Side-chain replacements in a nanobody directed at FeoA

A binder that covers a mixed protein surface must shield greasy side chains from water while finding partners for the charges and backbone groups beside them. This site on FeoA, a bacterial Fe2+ transport protein, posed that problem: its strands offered leucine, isoleucine and exposed backbone, with acidic and basic residues close by.

Target sequence: MIFRSRRAAKALAHHEHEIGCTSLCCAKSGQSLCVTRLCGGANECAKLRELGVREGALVTVLQHGTPILIRIDGARFGIGQSAAENVLCDVIG

Starting nanobody: QVQLQESGGGLVQAGGSLRLSCAASGSISGINFMTWYRQAPGKQREWVATMNSEGRTLYASSVEGRFTLSRDNAKNTVYLQMNSLKPEDTAVYYCNLLISGSHYWGQGTQVTVSS

This is the structural model for those sequences.
């Protein structure tokens, strides 16, 4: 038995007004995200910010995986797993 | 500390328009994200639209082209213009603001679209 996912079922049932959180590496294809915090080392964060992956960015996940393919302001980027692990986001859609 | 009040909901016929407002009061140091959600009876909360501090927006596919976010920074107010309304847009609409790392919610405003 696996209910479609204990994490997914728990997230749906947890609290109606609670905003889901994820790291970018765990985001699913088709999700829309708000970047809230970069937690990595200074050099990694600087590279991410140059791509537009910064606090306040609105991100669409195009393809889950390694690398994760995302879109910000019409531009597409592949983000490697270690960098994506350190990008915290709110899941909005 | 920060309080939100939605307004502008009501009953409207299909094809009609409404403008929702979300007014923020209290100690406001700047708004990072402004988001509208909606929830119909018995359904999960659905994301509608988000604007960031730079004015960039994303919309759910179900509302894109029909709904428009805007803001008035002097009044700390966010607006959702809803055009070409459909019965499936019927829901309680909730405003959410992310301010200094914290999410603030309003109490919701009912929108009812009759066929």
């Amino acid at each position: 038995m696996i209910f479609r996912s204990r994490r997914a079922a728990k997230a749906l049932a947890h609290h109606e007004h609670e905003i889901g959180c994820t790291s970018l590496c765990c985001a699913k294809s088709g999700q829309s995200l708000c970047v809230t915090r970069l937690c990595g080392g200074a050099n990694e964060c600087a590279k991410l910010r140059e791509l537009g992956v910064r606090e306040g960015a609105l991100v669409t996940v195009l393809q889950h995986g390694t690398p994760i393919l995302i879109r910000i302001d019409g531009a597409r980027f592949g983000i490697g797993q270690s960098a994506a692990e350190n990008v915290l986001c709110d899941v909005i859609g | 500390q920060v309080q939100l009040q939605e307004s502008g909901g009501g009953l409207v016929q299909a094809g009609g328009s409404l403008r929702l407002s979300c007014a923020a009061s209290g100690s406001i140091s700047g708004i990072n994200f402004m988001t509208w959600y909606r929830q119909a009876p018995g359904k999960q909360r659905e994301w509608v639209a988000t604007m960031n501090s730079e004015g960039r927006t994303l919309y759910a596919s179900s509302v894109e082209g029909r709904f428009t976010l805007s803001r008035d920074n002097a009044k700390n107010t966010v607006y959702l213009q809803m055009n070409s309304l459909k019965p499936e847009d019927t829901a309680v609409y909730y405003c959410n603001l992310l301010i200094s790392g914290s999410h603030y919610w309003g109490q919701g405003t009912q929108v009812t679209v009759s066929s």

Residues were numbered sequentially along each chain, not by an antibody convention. All complexes were modelled, and every binding outcome was a prediction drawn from them, not a measurement. Each variant was made from, and compared with, the best design so far, termed the template. Replacements always refer to the nanobody.

The first variant combined F33→A, L58→Y and L98→F, and was expected to reduce affinity sharply. No reliable binding arrangement emerged. In the template, F33 of CDR1 lay against target C34, G56 and L58, while binder L58 of CDR2 met the target's own L58. Alanine removed a broad nonpolar face and tyrosine added bulk, either of which might have disturbed this patch.

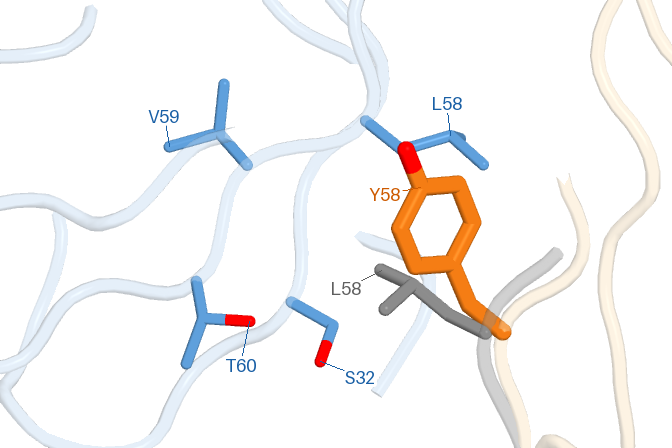
Binder L58→Y overlaid on the template pose near target S32, L58, V59 and T60, with the old side chain gray, the new one orange and target residues blue. Here and below, any dashes link polar atoms that lie close in one sampled model; the description keeps to bonds found in a majority of the models.

With T50→L and N52→K in CDR2, a large loss of affinity was expected, and the nanobody could not be placed with confidence. T50 had rested on target I92, and N52 had hydrogen-bonded to the backbone of target G56. Both new side chains were larger, and lysine probably could not reproduce the short amide's geometry.

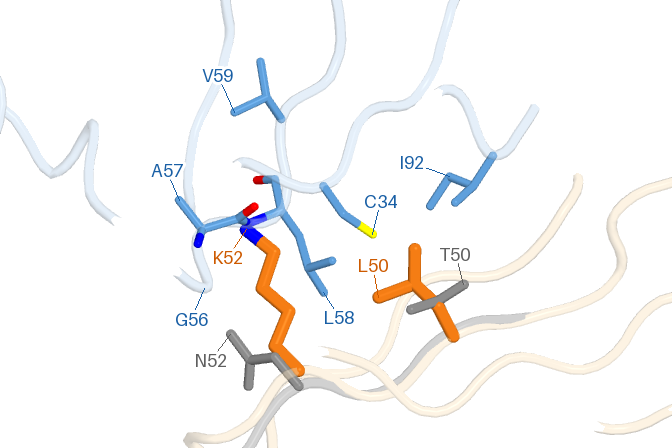
N52→K and T50→L overlaid on the template pose near target G56, L58 and I92.

F33→L, E54→K and T57→G together were also expected to weaken binding greatly, leaving the pose unresolved. Binder E54 had formed a salt bridge with target R54, which lysine would turn into a meeting of like charges. Loss of the aromatic ring and a more flexible CDR2 were other possible causes.

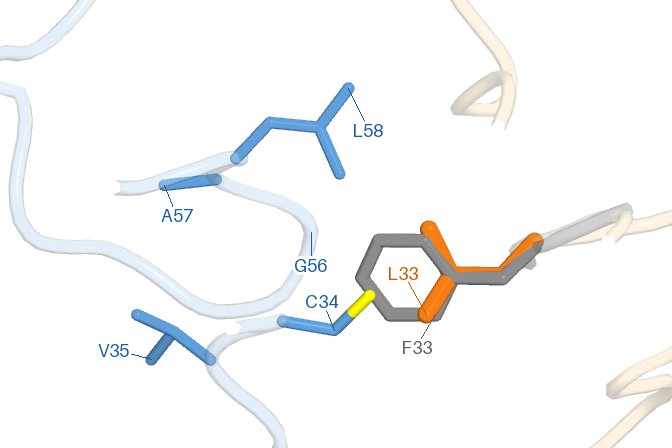
F33→L overlaid on the template pose near target C34, G56 and L58.

Pairing F33→N with R56→E brought a steep expected fall in affinity and no dependable complex. Asparagine put a polar group where the ring had packed, while glutamate reversed the charge that had paired binder R56 with target D73.

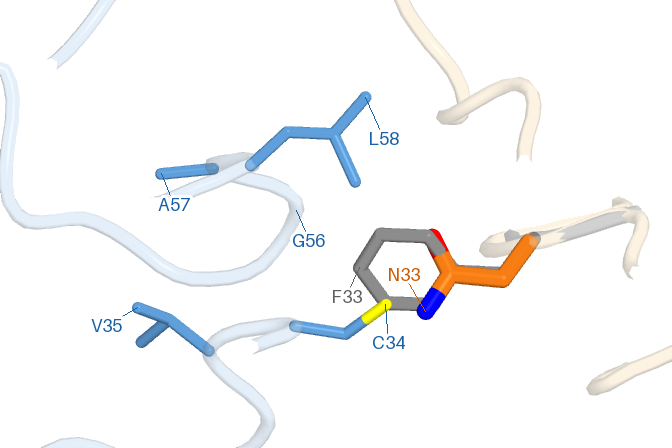
F33→N overlaid on the template pose near target C34, G56 and L58.

For N52→D, L58→D and H103→L, expected affinity was far lower and the pose uncertain. Aspartate could not donate a hydrogen bond as N52 could, and at position 58 it set a charge against the target's leucine. In CDR3, H103 had touched target I19 and hydrogen-bonded to target D90, a bond that leucine's side chain could not make.

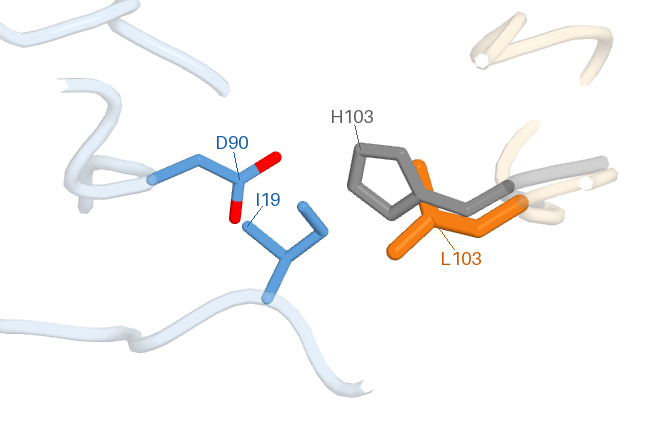
H103→L overlaid on the template pose near target I19 and D90.

The CDR3 replacements I99→L and H103→F were expected to reduce affinity severely, with no settled pose. Since I99 had made no persistent contact, suspicion fell on phenylalanine, which kept a ring but lacked the nitrogens that could engage target D90.

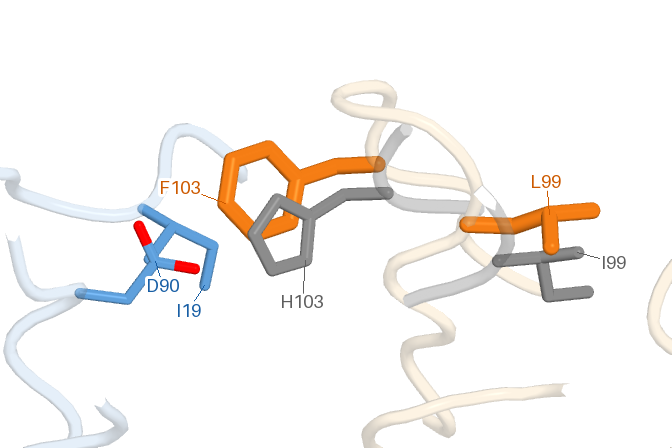
H103→F and I99→L overlaid on the template pose near target I19 and D90.

A variant carrying F33→W and H103→I was likewise expected to bind much more weakly, and its placement was unreliable. Tryptophan may have been too large for the space over target C34 and G56, while isoleucine gave up the hydrogen bond to target D90.

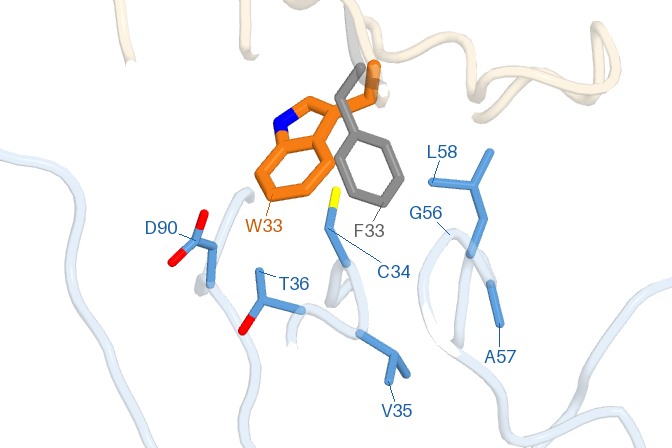
F33→W overlaid on the template pose near target C34, T36, G56 and L58.

R56→Y with L58→E was expected to cost a great deal of affinity, and no trustworthy pose was obtained. Tyrosine removed the positive charge facing target D73, and glutamate brought a carboxylate to a contact between two leucines.

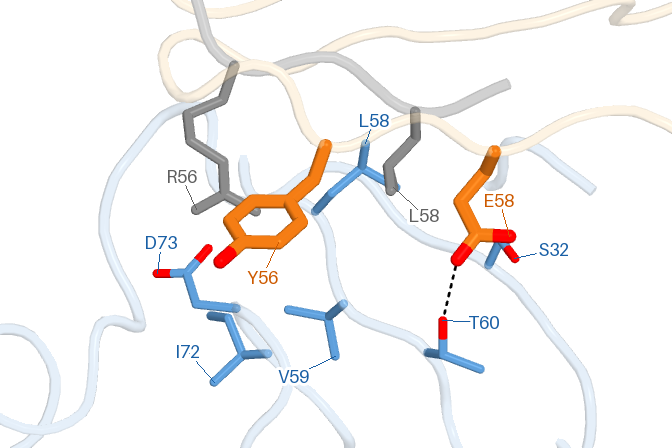
L58→E and R56→Y near target L58, T60 and D73.

The combination of L58→M and L98→F was expected to enhance affinity and became the template. Methionine kept the contact with target L58 and reached V59, suggesting that a flexible nonpolar chain suited this surface. F98 in CDR3 settled against target T36, which leucine had only grazed. The pose shifted: binder F33 exchanged target G56 and L58 for T36, and framework W47 left target S32. Neither replacement could be credited alone.

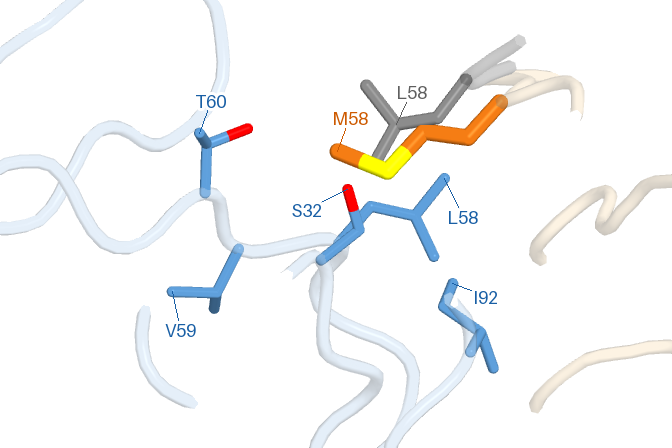
L58→M near target S32, L58, V59 and I92.

When T57→F and H103→Y were introduced, expected affinity fell. Position 57 stayed at the margin of target L58. Tyrosine preserved the hydrogen bond to target D90 and pressed against that residue, but lacked histidine's contact with target I19. Its polar group may explain why a defined pose survived, unlike in the variants with nonpolar residues here.

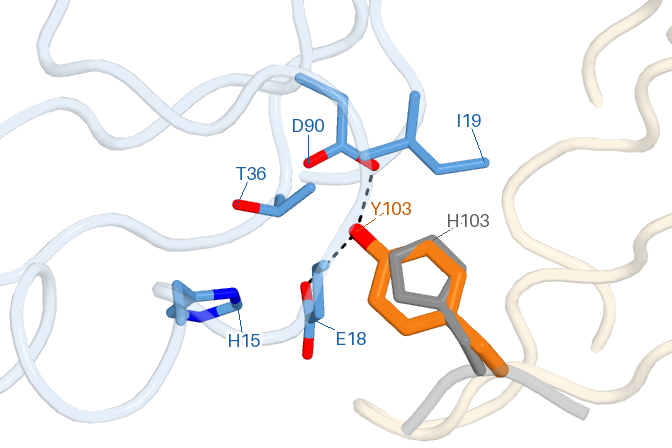
H103→Y near target I19, T36 and D90.

N32→Y, M58→L and Y104→F were together expected to enhance affinity, and all were carried forward. Neither Y32 in CDR1 nor F104 in CDR3 contacted the target steadily, and the restored leucine gave up target V59. The pose moved again, bringing binder I31 against target E55 and returning F33 from target T36 to G56 and L58. This reseating of CDR1 may have supplied the gain, although its cause was not isolated.

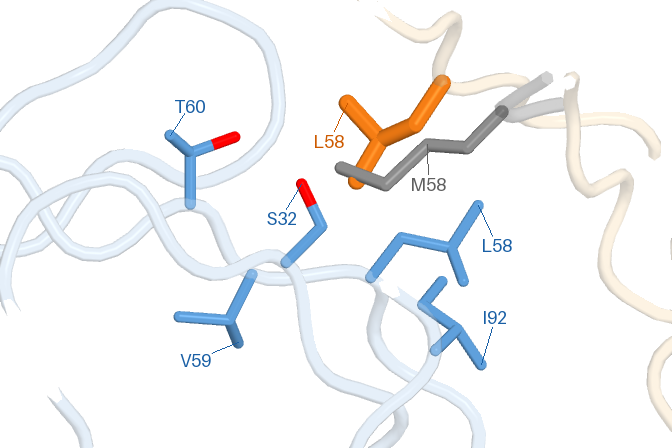
M58→L near target S32, L58 and V59.

Lower affinity was expected after R56→S and L58→K. Serine only brushed target D73, so the salt bridge disappeared, and binder F98 lost its contact with target D90. Lysine lay along target S32 and L58 and hydrogen-bonded to T60, but these interactions apparently did not compensate.

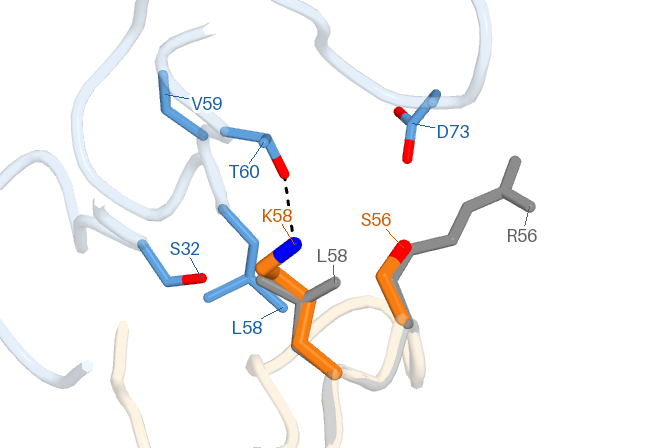
L58→K and R56→S near target S32, L58, T60 and D73, with the template overlaid on the new pose.

The variant with I31→K, N52→D and F98→L was expected to lose much of its affinity and had no credible pose. Lysine might have complemented target E55, but any such benefit was not evident. Leucine had been tolerated at position 98 before, leaving the loss of binder I31 or of the N52 amide as the likelier explanation.

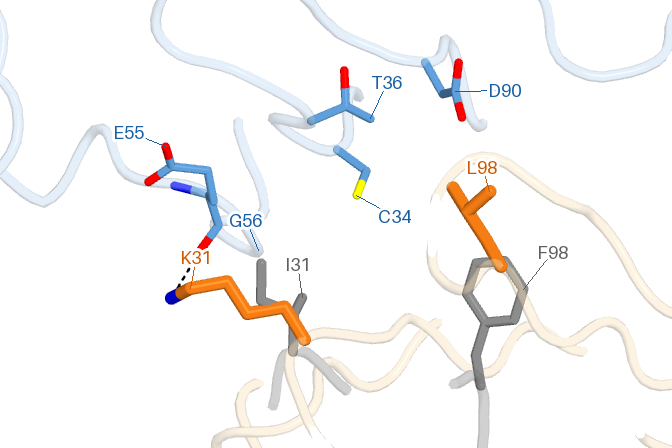
I31→K and F98→L near target T36, E55 and D90.

F33→I and E54→R were expected to reduce affinity heavily, and the binding mode became indeterminate. A branched chain probably covered target C34, G56 and L58 less well than a flat ring, while the new arginine would have confronted target R54.

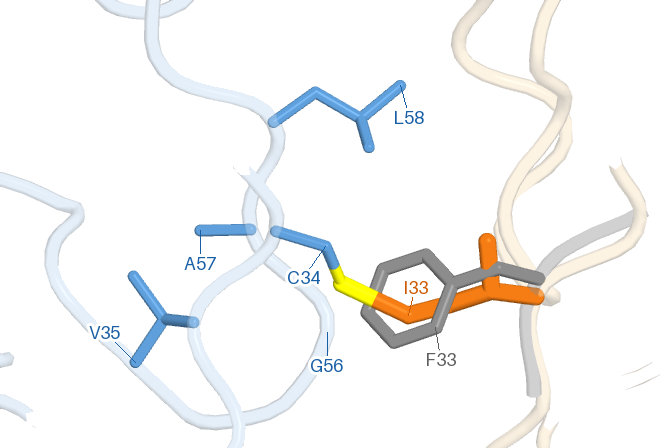
F33→I near target C34, G56 and L58.

A similarly large expected loss followed N52→V, R56→Y and F98→N, again without a firm pose. This set removed the side chains that bonded to target G56 and D73, along with the ring lying on target T36 and D90, so the causes could not be separated.

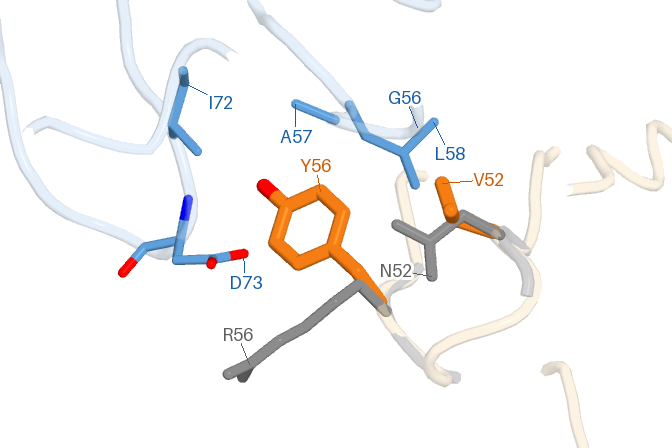
R56→Y and N52→V overlaid on the template pose near target G56, L58 and D73.

F98→L with S102→V was expected to enhance affinity, and the pair entered the template. Leucine stayed against target D90 but relinquished T36, and position 102 had no lasting target contact before or after. The contacts did not explain the gain; an effect on the shape of CDR3 was possible.

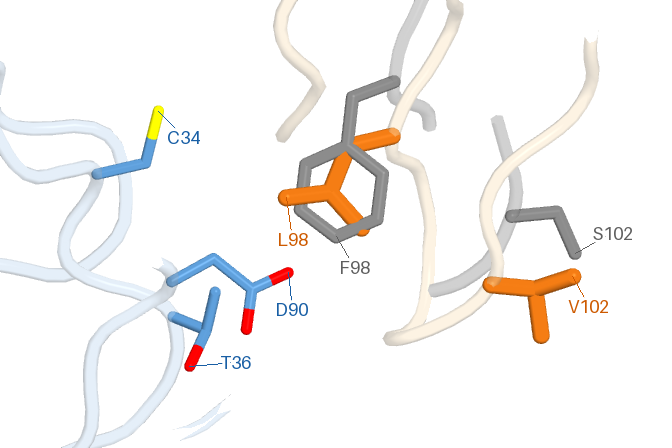
F98→L and S102→V near target C34, T36 and D90.

Combining F33→Y and T50→L was expected to reduce affinity drastically, and no convincing complex formed in the model. The added hydroxyl may have fitted poorly near target C34 and G56, or leucine may have crowded the place where T50 met target L58 and I92.

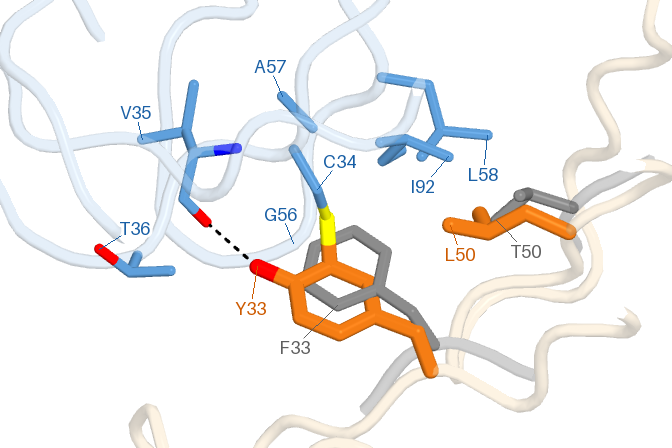
F33→Y and T50→L overlaid on the template pose near target C34, G56, L58 and I92.

The best design overall was the template established by F98→L and S102→V, with a confidently modelled interface and far higher expected affinity than the start.

Final nanobody: QVQLQESGGGLVQAGGSLRLSCAASGSISGIYFMTWYRQAPGKQREWVATMNSEGRTLYASSVEGRFTLSRDNAKNTVYLQMNSLKPEDTAVYYCNLLISGVHFWGQGTQVTVSS

Positions 58 and 98 had returned to leucine, so only N32→Y, S102→V and Y104→F remained. None contacted the target steadily, suggesting an indirect benefit through loop shape or positioning. The initial contacts with target H17 to I19 were no longer evident.

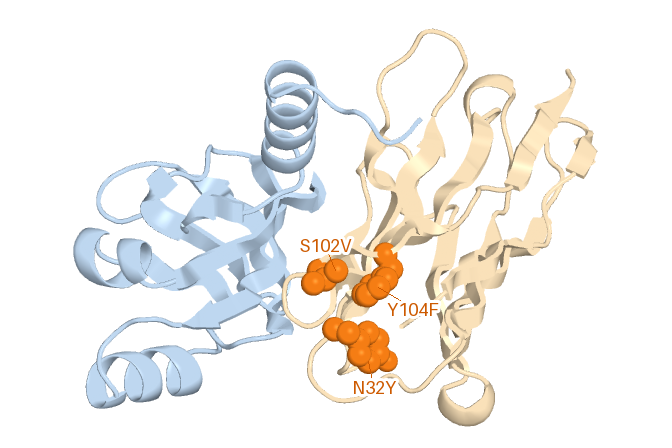
The final complex, with the target pale blue, the binder pale orange and side chains differing from the start as orange spheres.

The predictions favored a mostly nonpolar core with complementary polar groups around it. On the binder, this meant phenylalanine at 33 over target C34, G56 and L58; W47 and a compact threonine at 50 against target I92; and leucine or methionine at 58 against target L58. Binder I31 met target E55, and either leucine or phenylalanine served at 98 near target D90. The favored polar partners were the binder's N52 amide for the target G56 backbone, acidic E54 for target R54, basic R56 for target D73, and H103 for target D90. Because replacements were always combined, these preferences remained inferences. The predictions argued against reversing or removing those charges, replacing F33 or N52, enlarging position 50, placing a charge or tyrosine at 58, and putting a nonpolar side chain at 103.